# Fitting a minibinder to a Bacillaceae DUF5071 domain

This site posed a mixed chemical problem. Its helices and neighboring loops exposed aromatic and aliphatic side chains right beside aspartates, lysines and an arginine, so a binder had to cover greasy surface while accommodating the charges around it. The target was a DUF5071 domain-containing protein from Bacillaceae, possibly just one domain of it.

Target sequence: MEHLNNFLPKDKFDIEAVEKIKGLSRAEIISLLPKLLEWIQDINWVIAPKIAELLLEYPNEIIPHIRKVFENEDDIWKFWCLDVLVKHLPSVSR

Starting binder, a 92-residue miniprotein: QNEWEELLRIDFKDIAFKAMEKLIEKHIGDSDSKKQEEIIEMFERIVESEDKDPEEFYKLAEELLKRLKKYGFSPTFVFKVKEFLDFFIAFQ

Here is the predicted structure of the unmutated complex.
């Protein structure tokens, strides 16, 4: 786990980190999901759309982490999770 | 299955309304409280019209976006407000 944390983006512009994470195994990526979700806090961050795209490849695995975000007091983070993740999940239709 | 059911119990409209209030407060700040109150009131009217009067909803939403641009808010803030308004349309 701590070794995998070195793959996390260094800042809101670190698109290269996102591409390196895509090279990890499924199990390794799943272990990083809760930390990756933190990058959805502002949709104007350069890496946020790329992170959202990656997270949506693991729709069932991200649900418990999204629910944990909804327990948080950060209403803006909650909303971006709704807007870029939840509304695109297979069980939720427009 | 239970994870999805728990997720669907969440009041998404309430989250969106609270998030919009926080976004407005963040970008306007305490120093212009009358402008902040006006914009929040406009948003409240939009949310109240959402299920009752779709034509009024779109009219008020368009007016809000025009007002934000007239007040000189950044394109990124106006974009975020538009995403909030579009969210209500998607979850009606």
């Amino acid at each position: 786990m701590e070794h995998l944390n070195n793959f996390l983006p260094k800042d809101k512009f670190d698109i290269e980190a996102v591409e390196k994470i895509k090279g990890l195994s499924r199990a390794e990526i799943i272990s990083l999901l809760p930390k990756l979700l933190e990058w959805i806090q502002d949709i104007n961050w350069v890496i946020a759309p790329k992170i959202a795209e990656l997270l949506l490849e693991y729709p069932n695995e991200i649900i418990p982490h999204i629910r944990k975000v909804f327990e948080n007091e950060d209403d803006i983070w909650k909303f971006w999770c709704l807007d870029v993740l939840v509304k695109h999940l297979p069980s939720v239709s427009r | 299955q239970n994870e999805w059911e728990e997720l669907l119990r969440i009041d998404f409209k309430d989250i969106a309304f609270k998030a919009m209030e926080k976004l407005i407060e963040k970008h306007i700040g305490d120093s212009d409280s009358k402008k902040q109150e006006e914009i929040i009131e406009m948003f409240e009217r939009i949310v109240e019209s959402e299920d009752k009067d779709p034509e009024e909803f779109y009219k008020l939403a368009e007016e809000l976006l025009k007002r934000l641009k007239k007040y000189g808010f950044s394109p990124t803030f106006v974009f975020k407000v538009k995403e909030f308004l579009d969210f209500f349309i998607a979850f009606q």

Structures and binding changes alike were computed, not measured, with each outcome reflecting how favorably the variant's modelled interface was judged. Each mutant was built on and compared with the parent sequence, meaning the best design so far. Residues belong to the binder unless labelled as the target's.

## The binder's first helix and adjoining loop

The first mutant was L8F+I10V. L8 in helix 1 only grazed target V92, while I10 in the loop rested on target F70. The pair was predicted to be beneficial and became the parent sequence. F8 lay against target I63, I66, R67, F70 and V86, V10 kept the old loop contact, and E3 moved from target R67 to target S91 and V92. The ring probably filled a largely hydrophobic patch, though its effect was not separated from that of V10.

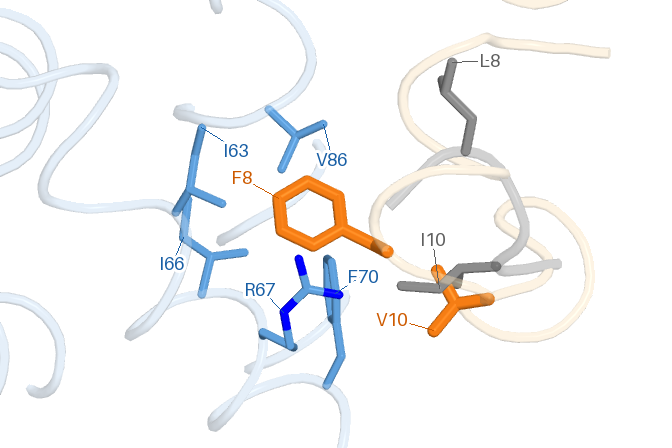
L8F+I10V beside target I63, I66, R67, F70 and V86, with old side chains gray, new ones orange and target residues blue. The close-ups each come from a single predicted structure, whose polar contacts are dashed; only those that persist from model to model count as bonds in the text.

E3R+F8L altered that ring along with E3, which hydrogen-bonded to target S91 and the backbone of target V92. The prediction was deleterious. L8 no longer reached target I63 or I66, R3 sat near the like charge of target R94, and helix 5 lost some packing. Poorer filling and repulsion were both plausible causes.

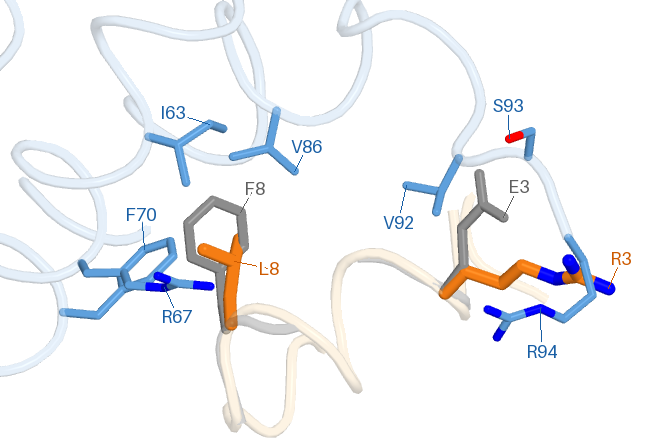
E3R+F8L with target I63, R67, F70, V86 and V92 to R94.

E3Y+L7D changed E3 again, together with L7, which touched target V92 and hydrogen-bonded through its backbone to target R67. This was predicted to be neutral, so the parent sequence stayed. Y3 made no lasting contact, while D7 kept the backbone bond and added a salt bridge to target R67. Either E3's bonds mattered little or the bridge compensated.

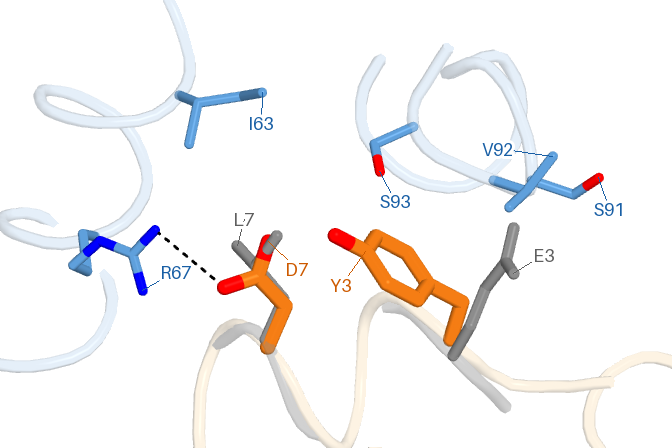
E3Y+L7D near target R67, S91 and V92.

## Around the target's F70, F79 and W80

E3P+F84D replaced E3, with its bonds to the target's loop, and F84 in helix 5, which lay on target F79 and W80. The pair was predicted to be strongly deleterious. The binder shifted, P3 had no steady partner, and K80 lost target D42 and N44. D84 formed a salt bridge with target K87 but approached target D83. Charge probably suited this aromatic surface poorly, and proline may also have disturbed helix 1.

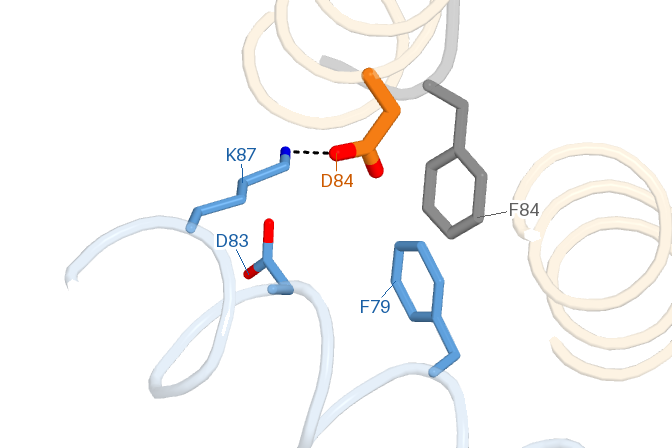
F84D with target F79, D83 and K87, the old binder overlaid on the new pose.

In V10M+K18I, the residues replaced had touched target F70 and D75, respectively. A strongly deleterious effect was predicted, and no reliable binding pose emerged. Methionine may have crowded the loop, or isoleucine may have been a poor neighbor for the aspartate, but there were no contacts to confirm either idea.

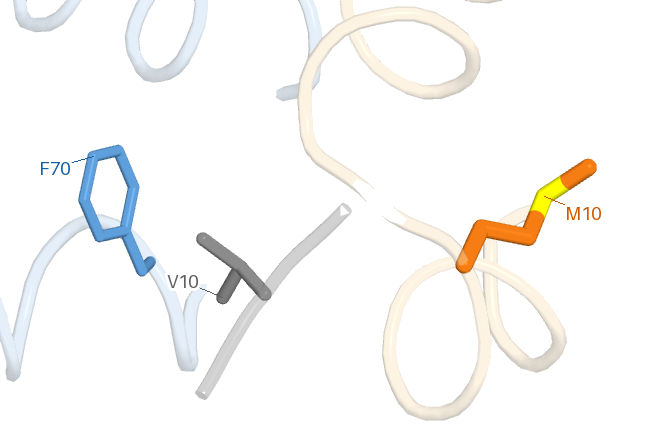
V10M beside target F70, overlaid on the earlier design's pose.

V10W+A19W put tryptophans in place of V10, on target F70, and A19, which sat in helix 2 against target D75 and F79. This too was predicted to be strongly deleterious. The binder could not be placed with confidence, perhaps because one or both rings were too bulky for such close approaches.

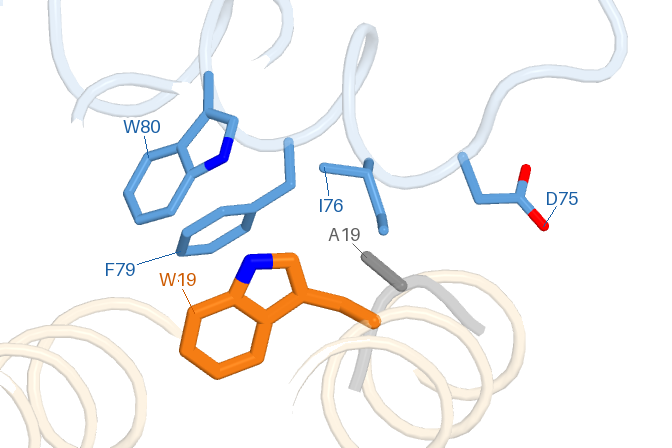
A19W among target D75, I76, F79 and W80.

Next came A16D+E83K. A16 touched target F79, and E83 lay on target W80, close to the like-charged target D83. The predicted effect was strongly deleterious, with no dependable pose. Any gain from reversing the charge at 83 may have been outweighed by pressing an aspartate against a phenyl ring.

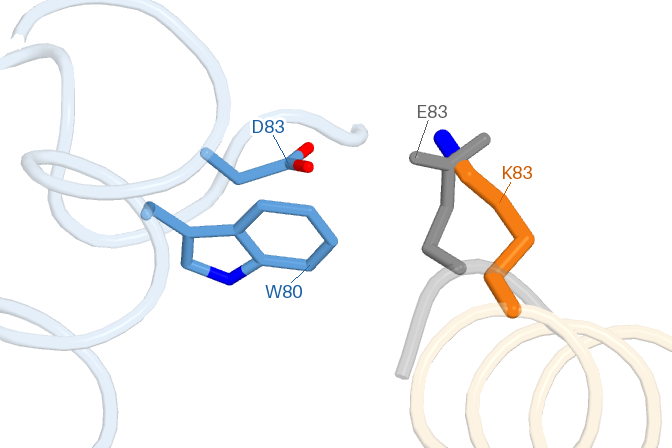
E83K beside target W80 and D83.

A19L+E83Q enlarged the alanine facing target D75 and F79 and neutralized the glutamate on target W80. The prediction was again strongly deleterious, and the pose was uncertain. Leucine may have lacked room, although the glutamine could also have been responsible.

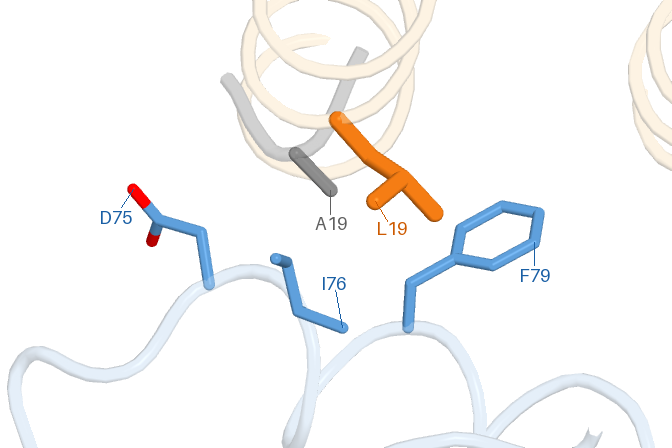
A19L with target D75, I76 and F79.

E3P+E83S removed E3's hydrogen bonds to target S91 and V92 and shortened the side chain on target W80. It was predicted to be strongly deleterious. S83 still touched that tryptophan, but helix 1 rearranged: P3 met target I63, F8 lost it, and L7 gave up its backbone bond to target R67. Since tyrosine had been tolerated at position 3, proline's backbone constraint was a suspect, as was the serine.

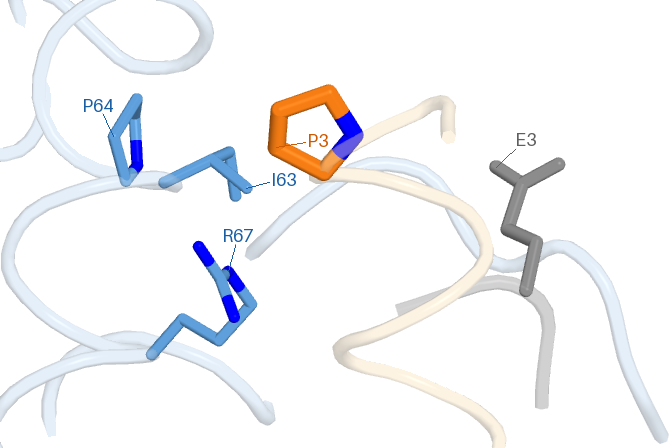
E3P near target I63, P64 and R67, the old binder overlaid on the new pose.

F79H+F87L changed two helix 5 rings. The binder's F79 only brushed target I43 and N44, whereas F87 packed against target F79 and L82. The combination was predicted to be deleterious. H79 had no steady contact, L87 lost target L82, and T76 and K80 let go of the target's D42 to N44 loop. Reduced hydrophobic coverage may have loosened this helix.

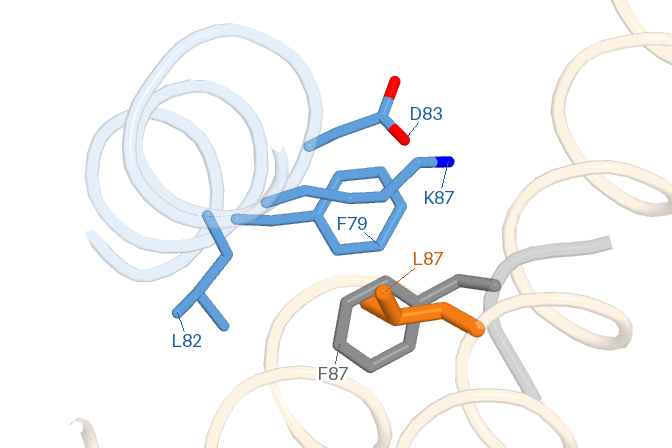
F87L with target F79, L82, D83 and K87.

I15F+T76L enlarged I15, nestled among target F70, K78, F79 and L82, and replaced T76, which touched target N44. Predicted to be strongly deleterious, it yielded no trustworthy pose. The ring may have overfilled an enclosed space, or leucine may have suited the polar asparagine poorly.

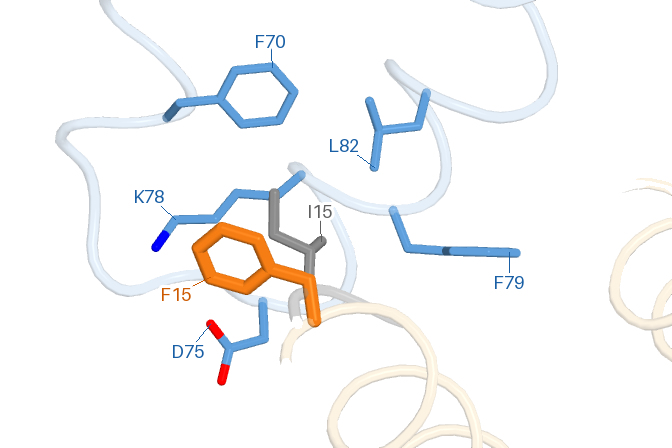
I15F among target F70, D75, K78, F79 and L82.

## The target's R67 and the hydrophobic surface nearby

L7E+I15V trimmed that same enclosed isoleucine and put a charge in place of L7, which contacted target R67 and V92. The predicted outcome was neutral, and neither mutation was kept. E7 formed a salt bridge with target R67, while V15 lost target F70 but held target K78, F79 and L82. A slightly smaller branched side chain apparently sufficed, unless the bridge masked a cost.

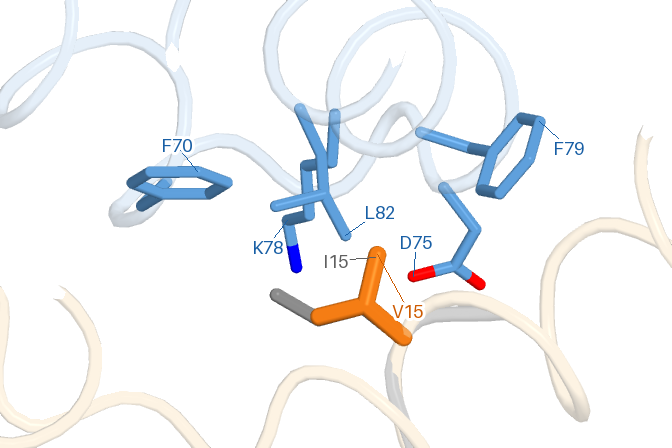
I15V among target F70, D75, K78, F79 and L82.

W4Y+L7E paired the same substitution beside target R67 with a change to W4, which covered target I63, V86, L89 and V92 and hydrogen-bonded to the backbone of target P90. This pairing was predicted to be deleterious. E7 made its salt bridge again, and Y4 kept the hydrogen bond but lost target V86. Because L7E had been tolerated alongside I15V, the smaller ring was the likelier cause.

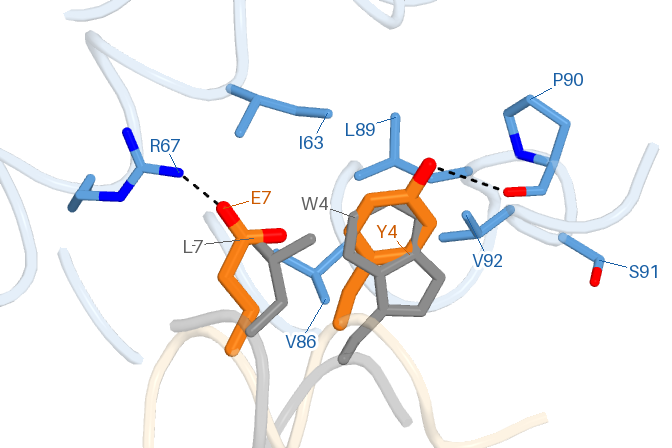
W4Y+L7E with target I63, R67, V86 and L89 to V92.

## The target's D42 to N44 loop and D75 to W80 stretch

A19E+K80L changed A19, against target D75 and F79, and K80, which formed a salt bridge with target D42 and touched target N44 and W80. The prediction was strongly deleterious, with no credible pose. Glutamate would have brought bulk and negative charge toward target D75, while leucine could offer target D42 no polar partner.

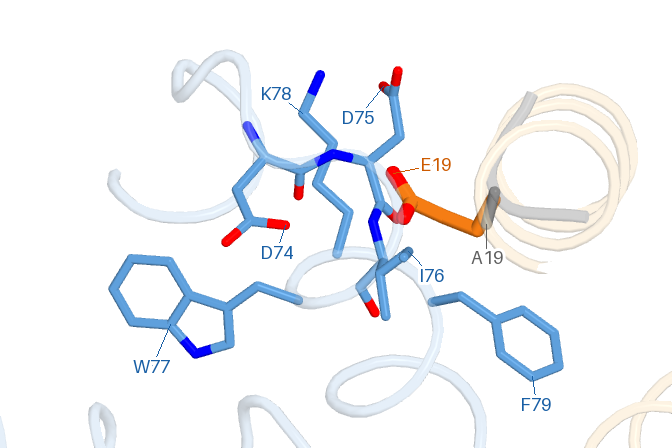
A19E beside target D74 to F79, overlaid on the earlier design's pose.

K22R+K80Y replaced that same salt-bridging lysine, along with K22, which rested on target I76. This mutant was predicted to be strongly beneficial and became the new parent sequence. R22 still lay on target I76. Y80 hydrogen-bonded to target D42 and packed against target D42, N44 and W80, while the binder's F79 settled onto target I43 and N44. Tyrosine plausibly supplied both a polar partner and a broad packing face, though the arginine may have contributed.

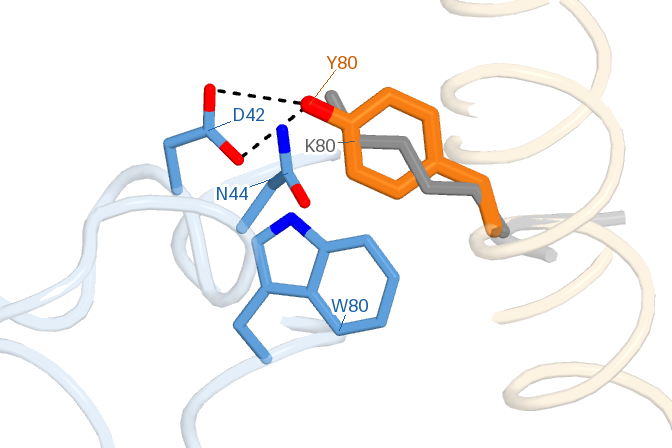
K80Y with target D42, N44 and W80.

E3S+A16I shortened E3, now bonded to the backbone of target V92, and enlarged A16 on target F79. It was predicted to be neutral and was not carried forward. S3 only skimmed target V92, I16 stayed on target F79, and F84 gained target W80 while I15 lost target L82. Position 16 evidently had room for a larger nonpolar group.

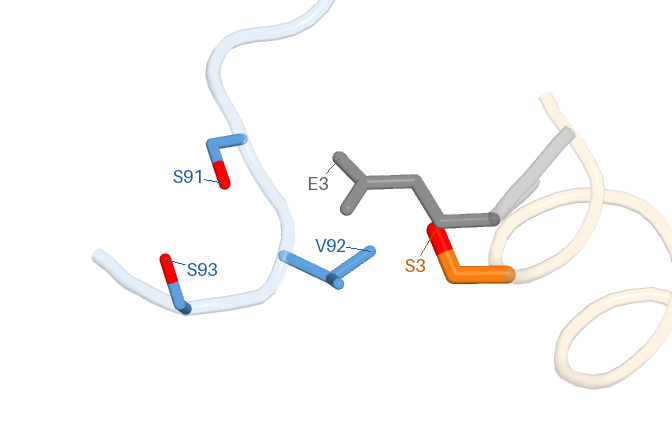
E3S near target S91, V92 and S93.

R22K+E83S restored lysine on target I76 and again shortened the glutamate on target W80. A deleterious effect was predicted. K22 formed a salt bridge with target D75 and S83 kept its tryptophan contact, while Y80 lost its packing against target D42. The contacts did not clearly explain the decline, which could have come from either mutation.

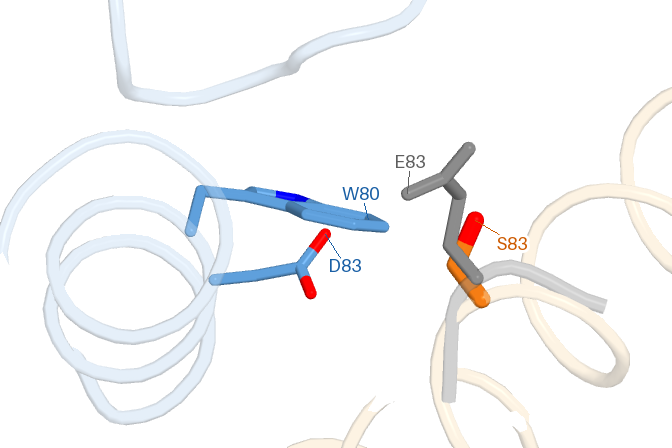
E83S beside target W80 and D83.

A19G+L23F removed the methyl group touching target F79 and enlarged the leucine on target I76. The pair was predicted to be strongly deleterious. G19 hardly reached the target, and F23 remained on target I76. Y80 switched its hydrogen bond from target D42 to N44, and the binder's F79 lost that loop. Glycine may have left a gap or weakened helix 2, or the new ring may have disturbed the fit.

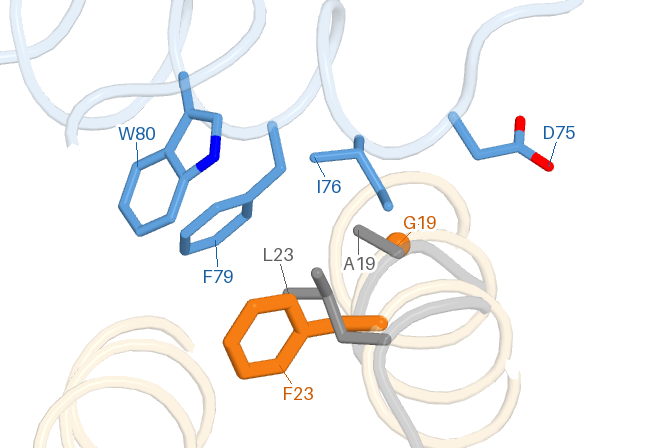
A19G+L23F with target D75, I76, F79 and W80.

I15A+E83D shortened both the isoleucine among target F70, K78, F79 and L82 and the glutamate on target W80. The predicted result was strongly deleterious, without a convincing pose. Alanine probably left a cavity that valine had largely filled, and the aspartate retained a negative charge that could repel target D83.

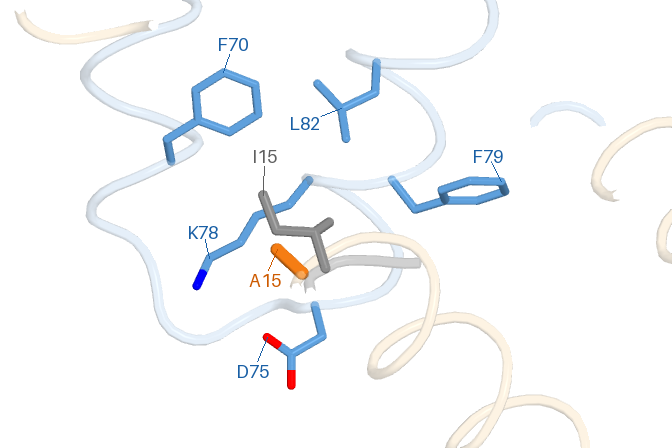
I15A among target F70, D75, K78, F79 and L82, overlaid on the earlier design's pose.

## The whole interface

The best design carried L8F+I10V+K22R+K80Y. It had a confidently modelled interface and was predicted to bind far better than the starting binder.

Final sequence: QNEWEELFRVDFKDIAFKAMERLIEKHIGDSDSKKQEEIIEMFERIVESEDKDPEEFYKLAEELLKRLKKYGFSPTFVFYVKEFLDFFIAFQ

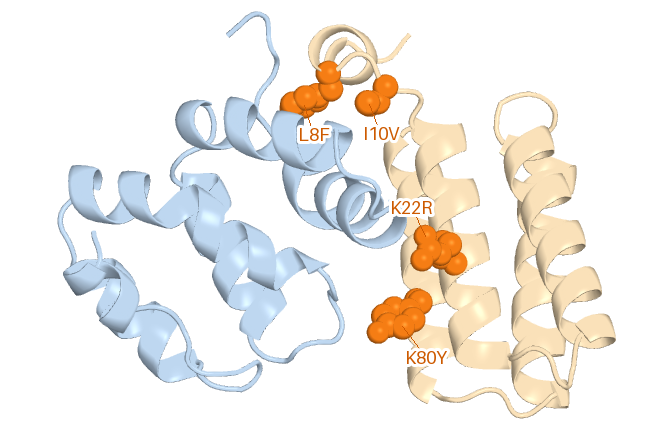
The final complex, target in pale blue and binder in pale orange, with changed side chains as orange spheres.

The predictions favored large aromatics over the target's hydrophobic patches: W4 and F8 around target I63 and V86, and F84 and F87 on target F79. At the polar edge they favored Y80, whose ring and hydroxyl engaged target W80 and D42, in combination with R22 on target I76.

Helix 2 seemed to need careful sizing, with isoleucine or valine at 15 and alanine at 19, and valine served in the preceding loop at 10. Position 7 accepted acidic residues beside target R67, and position 3 tolerated serine or tyrosine. E83 looked worth keeping despite the nearby target D83, since every mutant replacing it was predicted to be deleterious.

Because mutations came in pairs, individual preferences remain inferences. With that caveat, the predictions favored avoiding proline or arginine at 3, bulk at 10, smaller replacements for the aromatic anchors, any resizing of A19, and acidic side chains against target F79.